The target is the divalent-cation tolerance protein CutA from Rhodocyclales.

Target sequence: MTTQLVLTTAPDTELADRLAHELIANGLAACVKQFAPCQSTYRWQGQIERTTEIPLVIVTDDTRYPELEAWLKAAHPYDLPEILAIPCTGGHPGYLAWASNCTRAPT

Starting minibinder sequence: GESEEEIEARVRNSPDGHHARSAMDSLKEAIAEGDEENTGMYSRKMAYWTERFRKKGLLRIFLKVIQ

In silico complex, binder last:
């Protein structure tokens, strides 16, 4: 079992708030960090676009990631939402144990 | 400034316009297939996009884009 940081974004603060609350309530995340709005720059249909997004960092357990990804895909308004998982190669043991406890799958 | 036709083109070709139209296309497909679960899911996504464009004052344009 390995703690993961899952990166995603929301198009506005209202959706960011809802995603964060529901991820915690469903036991899919131990913590959700919501950041200040950022500008995302990318190429879209041959043009460089800039959009405002709310970055989210989700602390979860790798055993829950498949369910987290499926839940995010259903809840997120985009057809191809940014969902990237980064495994933690270390951390404060007490924090890691707490995070795993928060995301333990119901029996 | 910008004419209504220019605004419509800008919205249609924008990332938000693409996401909204993609969700509408998926909703139509789910309804045609009798897929109740996906109909519910894409209906909620369409509700999100409708409200987002309404807040921007673009509801009339949005309705044209998702047809």
């Amino acid at each position: 079992m390995t703690t993961q940081l899952v990166l995603t974004t929301a198009p506005d603060t209202e959706l960011a708030d809802r995603l964060a609350h529901e991820l915690i309530a469903n036991g899919l995340a131990a913590c959700v960090k919501q950041f200040a709005p950022c500008q995302s720059t990318y190429r879209w249909q041959g043009q460089i676009e800039r959009t405002t997004e709310i970055p989210l960092v989700i602390v979860t357990d790798d055993t829950r990631y498949p369910e987290l990804e499926a839940w995010l895909k259903a809840a997120h308004p985009y057809d191809l939402p940014e969902i990237l998982a980064i495994p933690c190669t270390g951390g404060h043991p007490g924090y890691l144990a707490w995070a795993s406890n928060c995301t333990r799958a119901p029996t | 400034g910008e004419s209504e036709e220019e605004i419509e083109a800008r919205v249609r070709n924008s990332p938000d316009g693409h996401h909204a139209r993609s969700a509408m296309d998926s909703l139509k497909e789910a309804i045609a297939e009798g897929d109740e679960e996906n109909t519910g899911m894409y209906s909620r996504k369409m509700a999100y996009w409708t409200e987002r464009f309404r807040k921007k004052g673009l509801l009339r344009i949005f309705l044209k884009v998702i047809q």

Every structure here, and every gain, loss or lack of change in binding, is a computational estimate rather than a measurement.

## Design 1: K55Q

In the starting design, K55 on binder helix 3 forms a salt bridge with the target's E14. When you put K55Q into the binder, predicted affinity for the target holds. The glutamine only brushes E14, so the charge pair seems to contribute little, as is common when water competes for both partners. The starting design remains the running best.

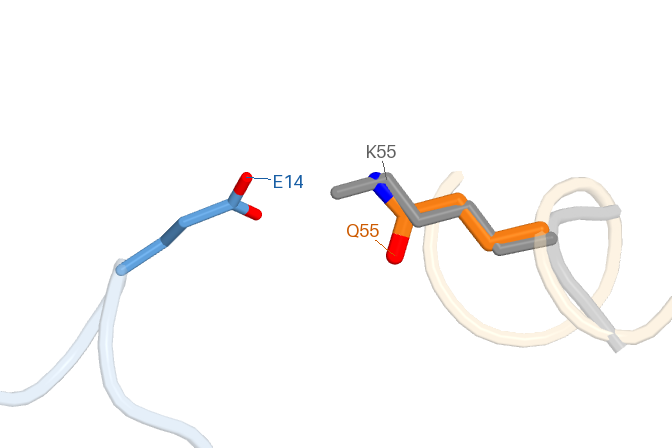
K55Q beside target E14, with the old side chain in gray, the new one in orange and the target's residues in blue. Here and below, any dashes link polar atoms that lie close in one sampled model; a bond that most other predictions lack is treated as absent in the text.

## Design 2: Y48W

The binder's Y48, on helix 3, lies against target P11, L15 and P77 and hydrogen-bonds to D12. It would seem that Y48W leaves predicted affinity higher. The tryptophan keeps the prolines but gives up L15 and D12. Elsewhere, binder S26 and Y42 gain hydrogen bonds to target D79, while a few other contacts drop away. Proline rings sit well on aromatic faces, so the broader indole may suit this patch, though a resettling of the whole interface could matter as much. Y48W is carried forward.

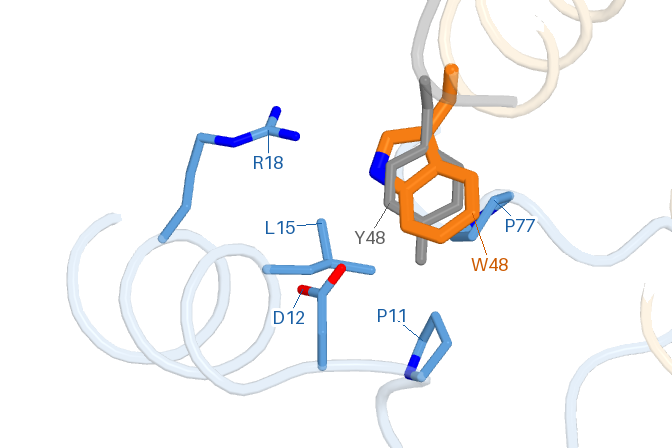
Y48W with target P11, D12, L15, R18 and P77.

## Design 3: K45F

K45, on binder helix 3, rests on target P77 and hydrogen-bonds to the backbone of K73 and H76. According to the prediction, the K45F variant binds the target far worse than the running best, and it cannot be placed reliably. The lysine's amine meets carbonyls where a target helix ends, a natural site for a positive hydrogen-bond donor. A phenyl ring presumably has nothing to offer them.

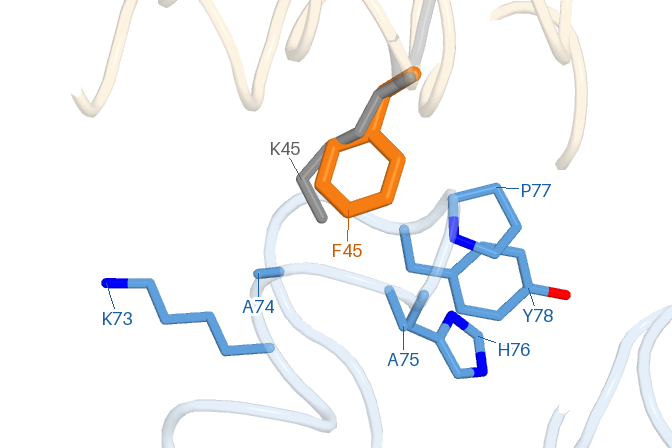
K45F laid onto the earlier design's pose, with target residues K73 through Y78.

## Design 4: H19R

On binder helix 2, H19 leans against target Y78. For the H19R variant, computed affinity relative to the running best rises. The arginine touches target W44 as well as Y78; binder S22 also reaches W44, and K45 adds a hydrogen bond to the Y78 backbone. A long side chain ending in a flat cation is a good partner for aromatic rings, which may explain the gain. H19R joins Y48W in the running best.

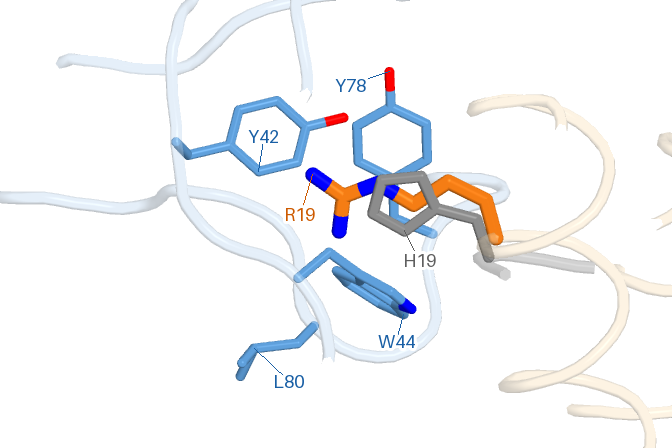
H19R with target Y42, W44, Y78 and L80.

## Design 5: K45W

The binder's K45 now hydrogen-bonds to the backbone of target K73, H76 and Y78, still lying across P77. When you put K45W into the binder, predicted affinity falls steeply, and no dependable bound arrangement emerges. Tryptophan has a donor in its ring, but a rigid, neutral indole probably cannot serve a cluster of carbonyls as a flexible, charged amine does.

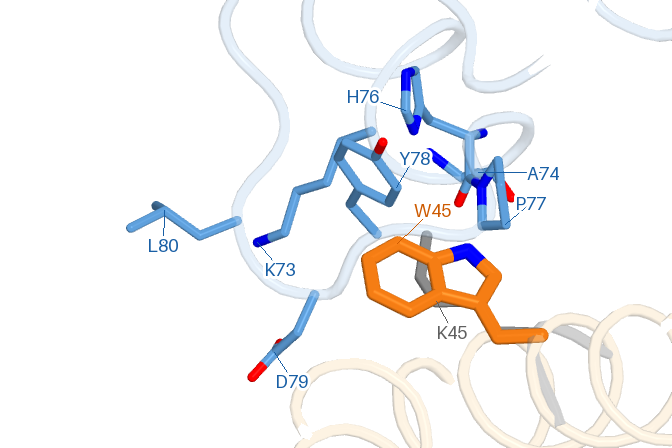
K45W laid onto the earlier design's pose, with target K73, A74 and H76 through L80.

## Design 6: A9E

A9 sits on binder helix 1 and makes no lasting contact with the target. It would seem that A9E leaves computed affinity where it was. The glutamate finds no partner either, so the position appears too remote for the added charge to matter. The edit is not kept.

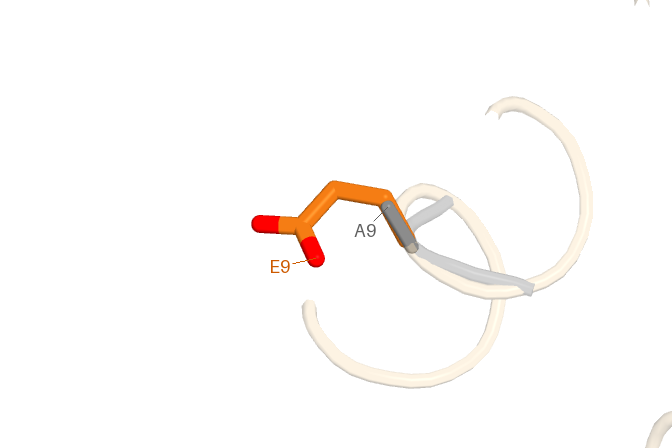
A9E, with no target residue near enough to be drawn.

## Design 7: N38K

N38, early in binder helix 3, has no regular partner on the target. According to the prediction, the N38K variant binds no differently from the running best, which stays in place. The lysine also stays clear of the target. Binder R19 loses touch with target W44, and binder M41 with target K73, at no evident cost, suggesting that neither contact is essential by itself.

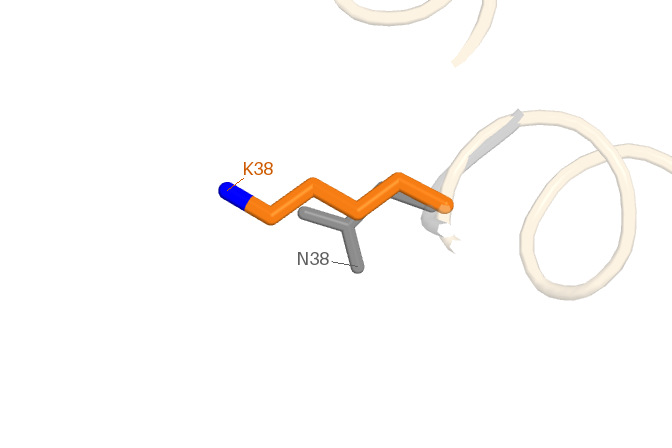
N38K, with no target residue within drawing distance.

## Design 8: M41F

M41, on binder helix 3, rests against target K73 and A74. For the M41F variant, predicted affinity relative to the running best falls. The phenylalanine touches the same residues, but binder K45 trades its hydrogen bond to the target's Y78 backbone for simple packing, and binder Y42 no longer lies against target D79. A stiff ring may disturb its neighbours where a pliable methionine adapts.

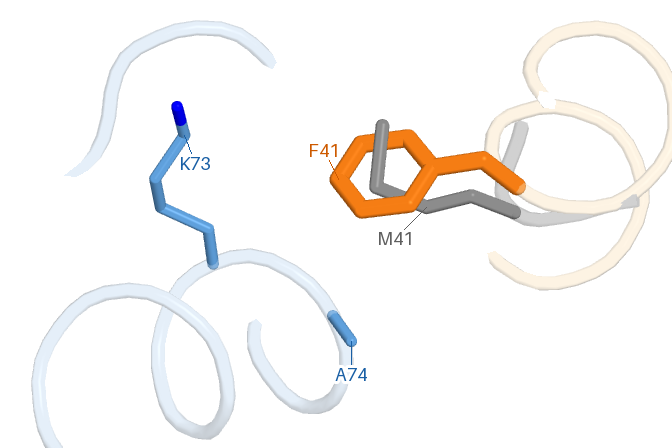
M41F against target K73 and A74.

## Design 9: R19A

The binder's R19, on helix 2, contacts target W44 and Y78. When you put R19A into the binder, modelled affinity falls sharply. Alanine reaches only Y78, and the surroundings rearrange: binder H18 loses its hydrogen bond to target E49, S22 leaves W44, and P15 moves from target T51 toward Y42 and W44. A new hydrogen bond from the binder's N13 backbone to W44 does not compensate. With arginine also outranking histidine, this position seems to reward a long side chain that fills the space beside the aromatic rings.

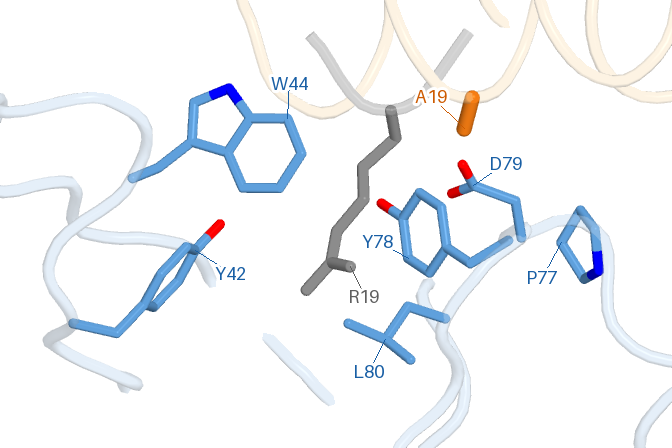
R19A with target Y42, W44 and P77 through L80.

## Design 10: R52E

R52, on binder helix 3, forms a salt bridge with target D12. It would seem that R52E leaves predicted affinity much lower. The edit sets a carboxylate beside the aspartate, and more distant contacts go too, including those of binder R19 and S22 with target W44. Repulsion is the likely cause, though a charge reversal cannot tell us what the salt bridge alone is worth.

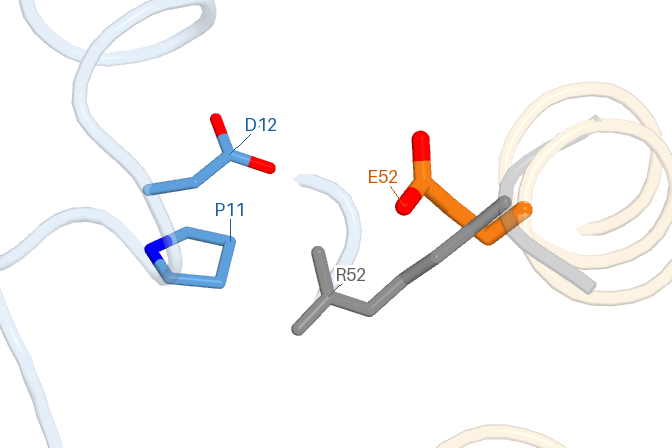
R52E beside target P11 and D12.

## Design 11: S26D

On binder helix 2, S26 hydrogen-bonds to target D79. According to the prediction, the S26D variant binds worse than the running best. The aspartate makes no persistent contact, and further along the helix H18 lets go of target E49 and R19 of W44. A hydroxyl can donate to D79, whereas another carboxylate would repel it, which plausibly pushes the helix out of position.

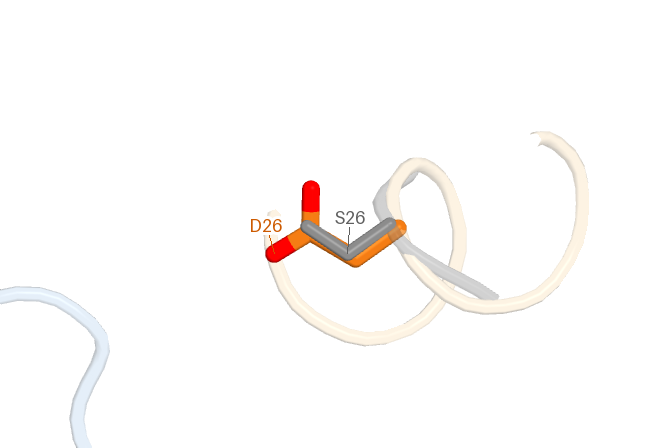
S26D, with the old binder laid onto the new pose and no target residue close enough to be drawn.

## Design 12: Y42S

The binder's Y42, on helix 3, both lies against target D79 and hydrogen-bonds to it. For the Y42S variant, computed affinity relative to the running best falls. The serine does not engage the target, and a new hydrogen bond from binder R19 to the target's L80 backbone fails to make up the difference. The hydroxyl apparently needs the length of the tyrosine ring to reach D79.

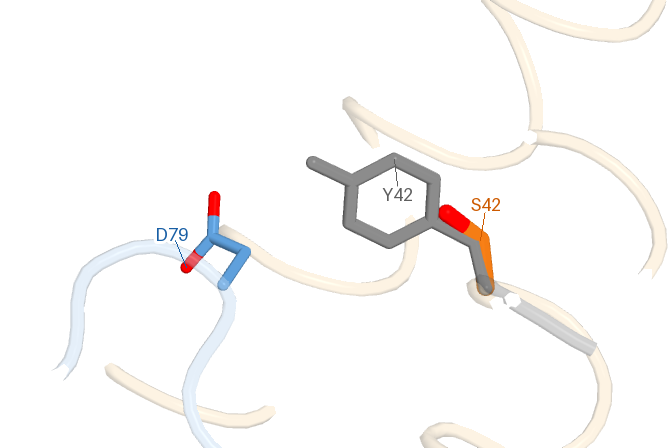
Y42S with target D79.

## Design 13: A23S

A23, on binder helix 2, just grazes target P77 and D79. When you put A23S into the binder, predicted affinity falls. Yet the serine gains a hydrogen bond to the P77 backbone, and binder R19 gains one to the target's L80 backbone, so the contacts alone do not explain the loss. Perhaps taking a hydroxyl out of water costs more here than the new bond repays.

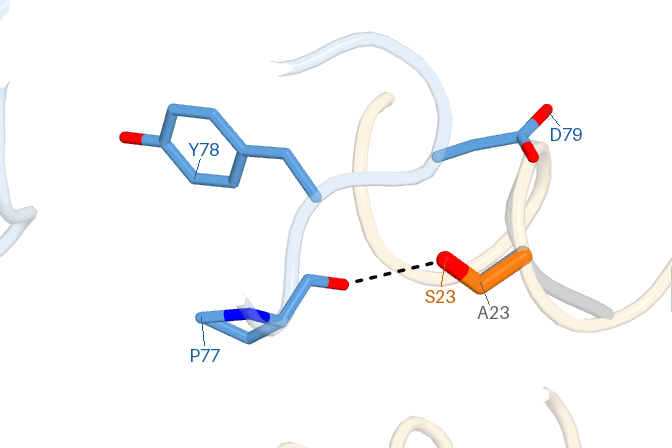
A23S with target P77, Y78 and D79.

## Design 14: K45M

The binder's K45 lays its hydrocarbon stem over target P77 and offers its amine to the backbone of K73, H76 and Y78. It would seem that K45M leaves predicted affinity far lower, with the binder's placement uncertain. Methionine is close to lysine in shape and flexibility, so the bulk of the aromatic replacements is probably not the whole story. The missing amine is the likelier cause.

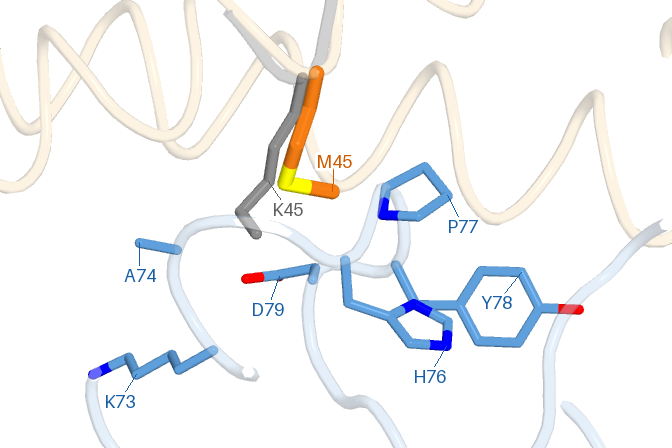
K45M laid onto the earlier design's pose, with target K73, A74 and H76 through D79.

## Design 15: K45L

This edit puts leucine in place of the same binder lysine, with its P77 contact and backbone hydrogen bonds. According to the prediction, the K45L variant binds much worse than the running best, and again there is no trustworthy model of the complex. Leucine favors helices and could in principle cover a proline, but it would leave the target's carbonyls without a donor.

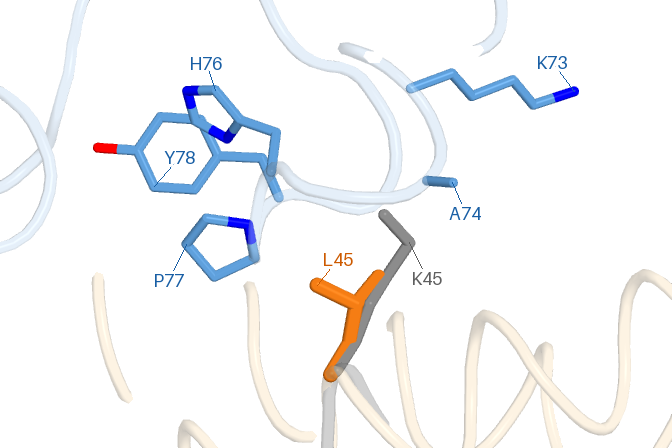
K45L laid onto the earlier design's pose, with target K73, A74, H76, P77 and Y78.

## Design 16: K45R

Here arginine replaces the binder's K45 at the backbone of target K73, H76 and Y78. For the K45R variant, predicted affinity relative to the running best falls a long way. Arginine keeps P77 and the bonds to K73 and H76, and adds a salt bridge with D79, but loses the Y78 bond. Binder R19 and S22 also come off target W44, and M41 off K73. Positive charge is evidently not enough: the site seems to fit lysine's compact amine better than a broad guanidinium.

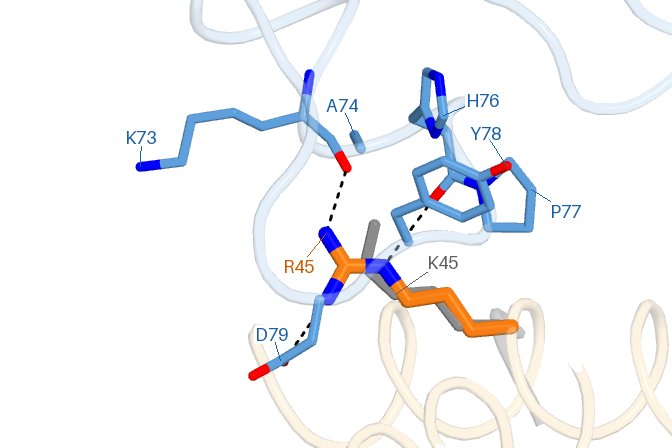
K45R with target K73, A74 and H76 through D79.

## Design 17: A23V

The binder's A23 is only in glancing contact with target P77 and D79. When you put A23V into the binder, predicted affinity rises. Valine settles against D79, while binder Y42 stops packing there but keeps its hydrogen bond, and binder M41 leaves target K73. Set beside the serine result, this suggests a small gap better filled by nonpolar bulk than by a hydroxyl, even next to a charged residue. A23V is carried forward.

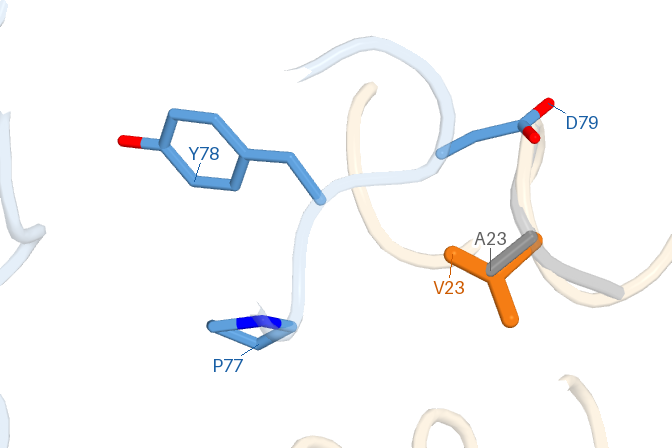
A23V with target P77, Y78 and D79.

## Design 18: E51R

E51, on binder helix 3, has no consistent contact with the target. It would seem that E51R leaves modelled affinity where it was. The arginine comes near the target's R18, also positive, without an apparent penalty. Long, flexible side chains may simply turn away from each other into water. The running best is unchanged.

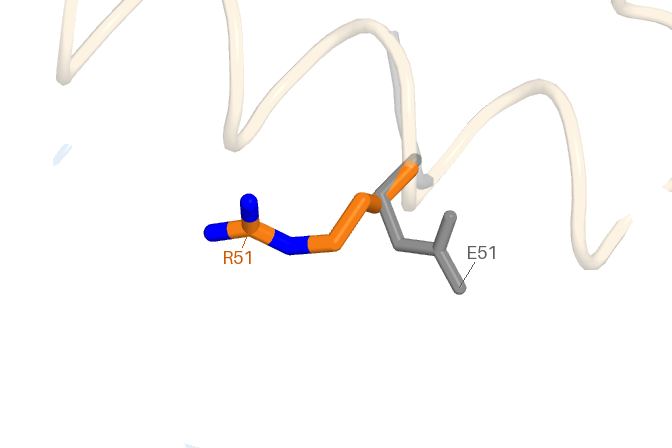
E51R, with no target residue near enough to be drawn.

## Design 19: P15V

P15, on binder helix 2, sits against E49 and T51 on a target strand. According to the prediction, the P15V variant binds far worse than the running best. Valine touches the same residues, and the only contact lost is the hydrogen bond from binder H18 to target E49, which hardly explains so large a drop. Proline may be shaping the start of the helix in a way valine cannot.

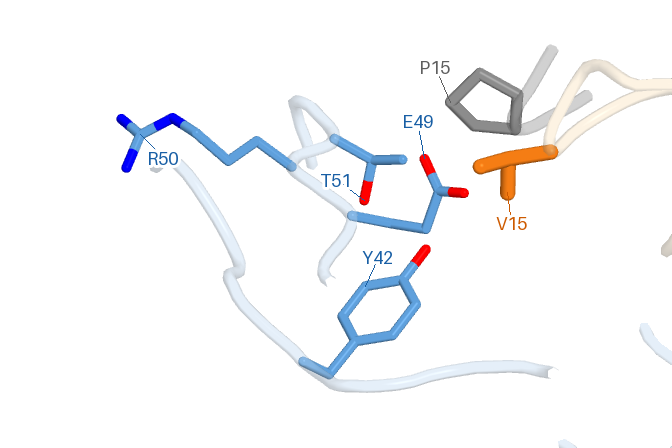
P15V with target Y42, E49, R50 and T51.

## What the predictions favor

The best design overall is H19R/A23V/Y48W, which is predicted to bind far better than the starting design and has a confidently modelled interface.

Final sequence: GESEEEIEARVRNSPDGHRARSVMDSLKEAIAEGDEENTGMYSRKMAWWTERFRKKGLLRIFLKVIQ

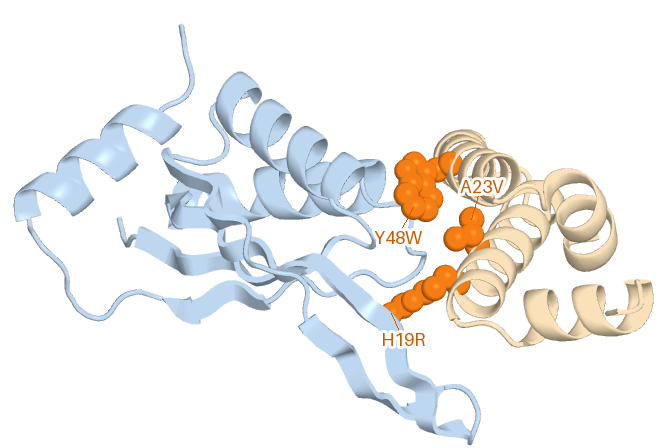
The whole final complex, with the target in pale blue, the binder in pale orange and the side chains that differ from the start as orange spheres.

The predictions favor a binder whose helices 2 and 3 gather around the target's H76 to D79 loop. Lysine at binder position 45 is the strictest requirement, donating to the backbone of target K73, H76 and Y78; aromatic, aliphatic and arginine replacements all fare far worse. Nearby, the binder does best with tryptophan at 48 against target P11 and P77, arginine at 19 against Y78, and flexible methionine at 41 against A74. Binder W49 also covers P77 and Y78, though it is never varied.

Around target D79, the predictions favor hydroxyl donors that can reach it, namely binder S26, Y42 and the untested S22, along with nonpolar valine at 23. Further out, they favor arginine at 52 opposite target D12, and proline at 15 against target E49 and T51. Binder positions 9, 38, 51 and 55 tolerate the edits tried but gain nothing from them.

The edits to avoid are acids facing target D12 or D79, short side chains at binder positions 19 and 42, serine at 23, phenylalanine at 41, valine at 15 and any of the tested replacements for K45.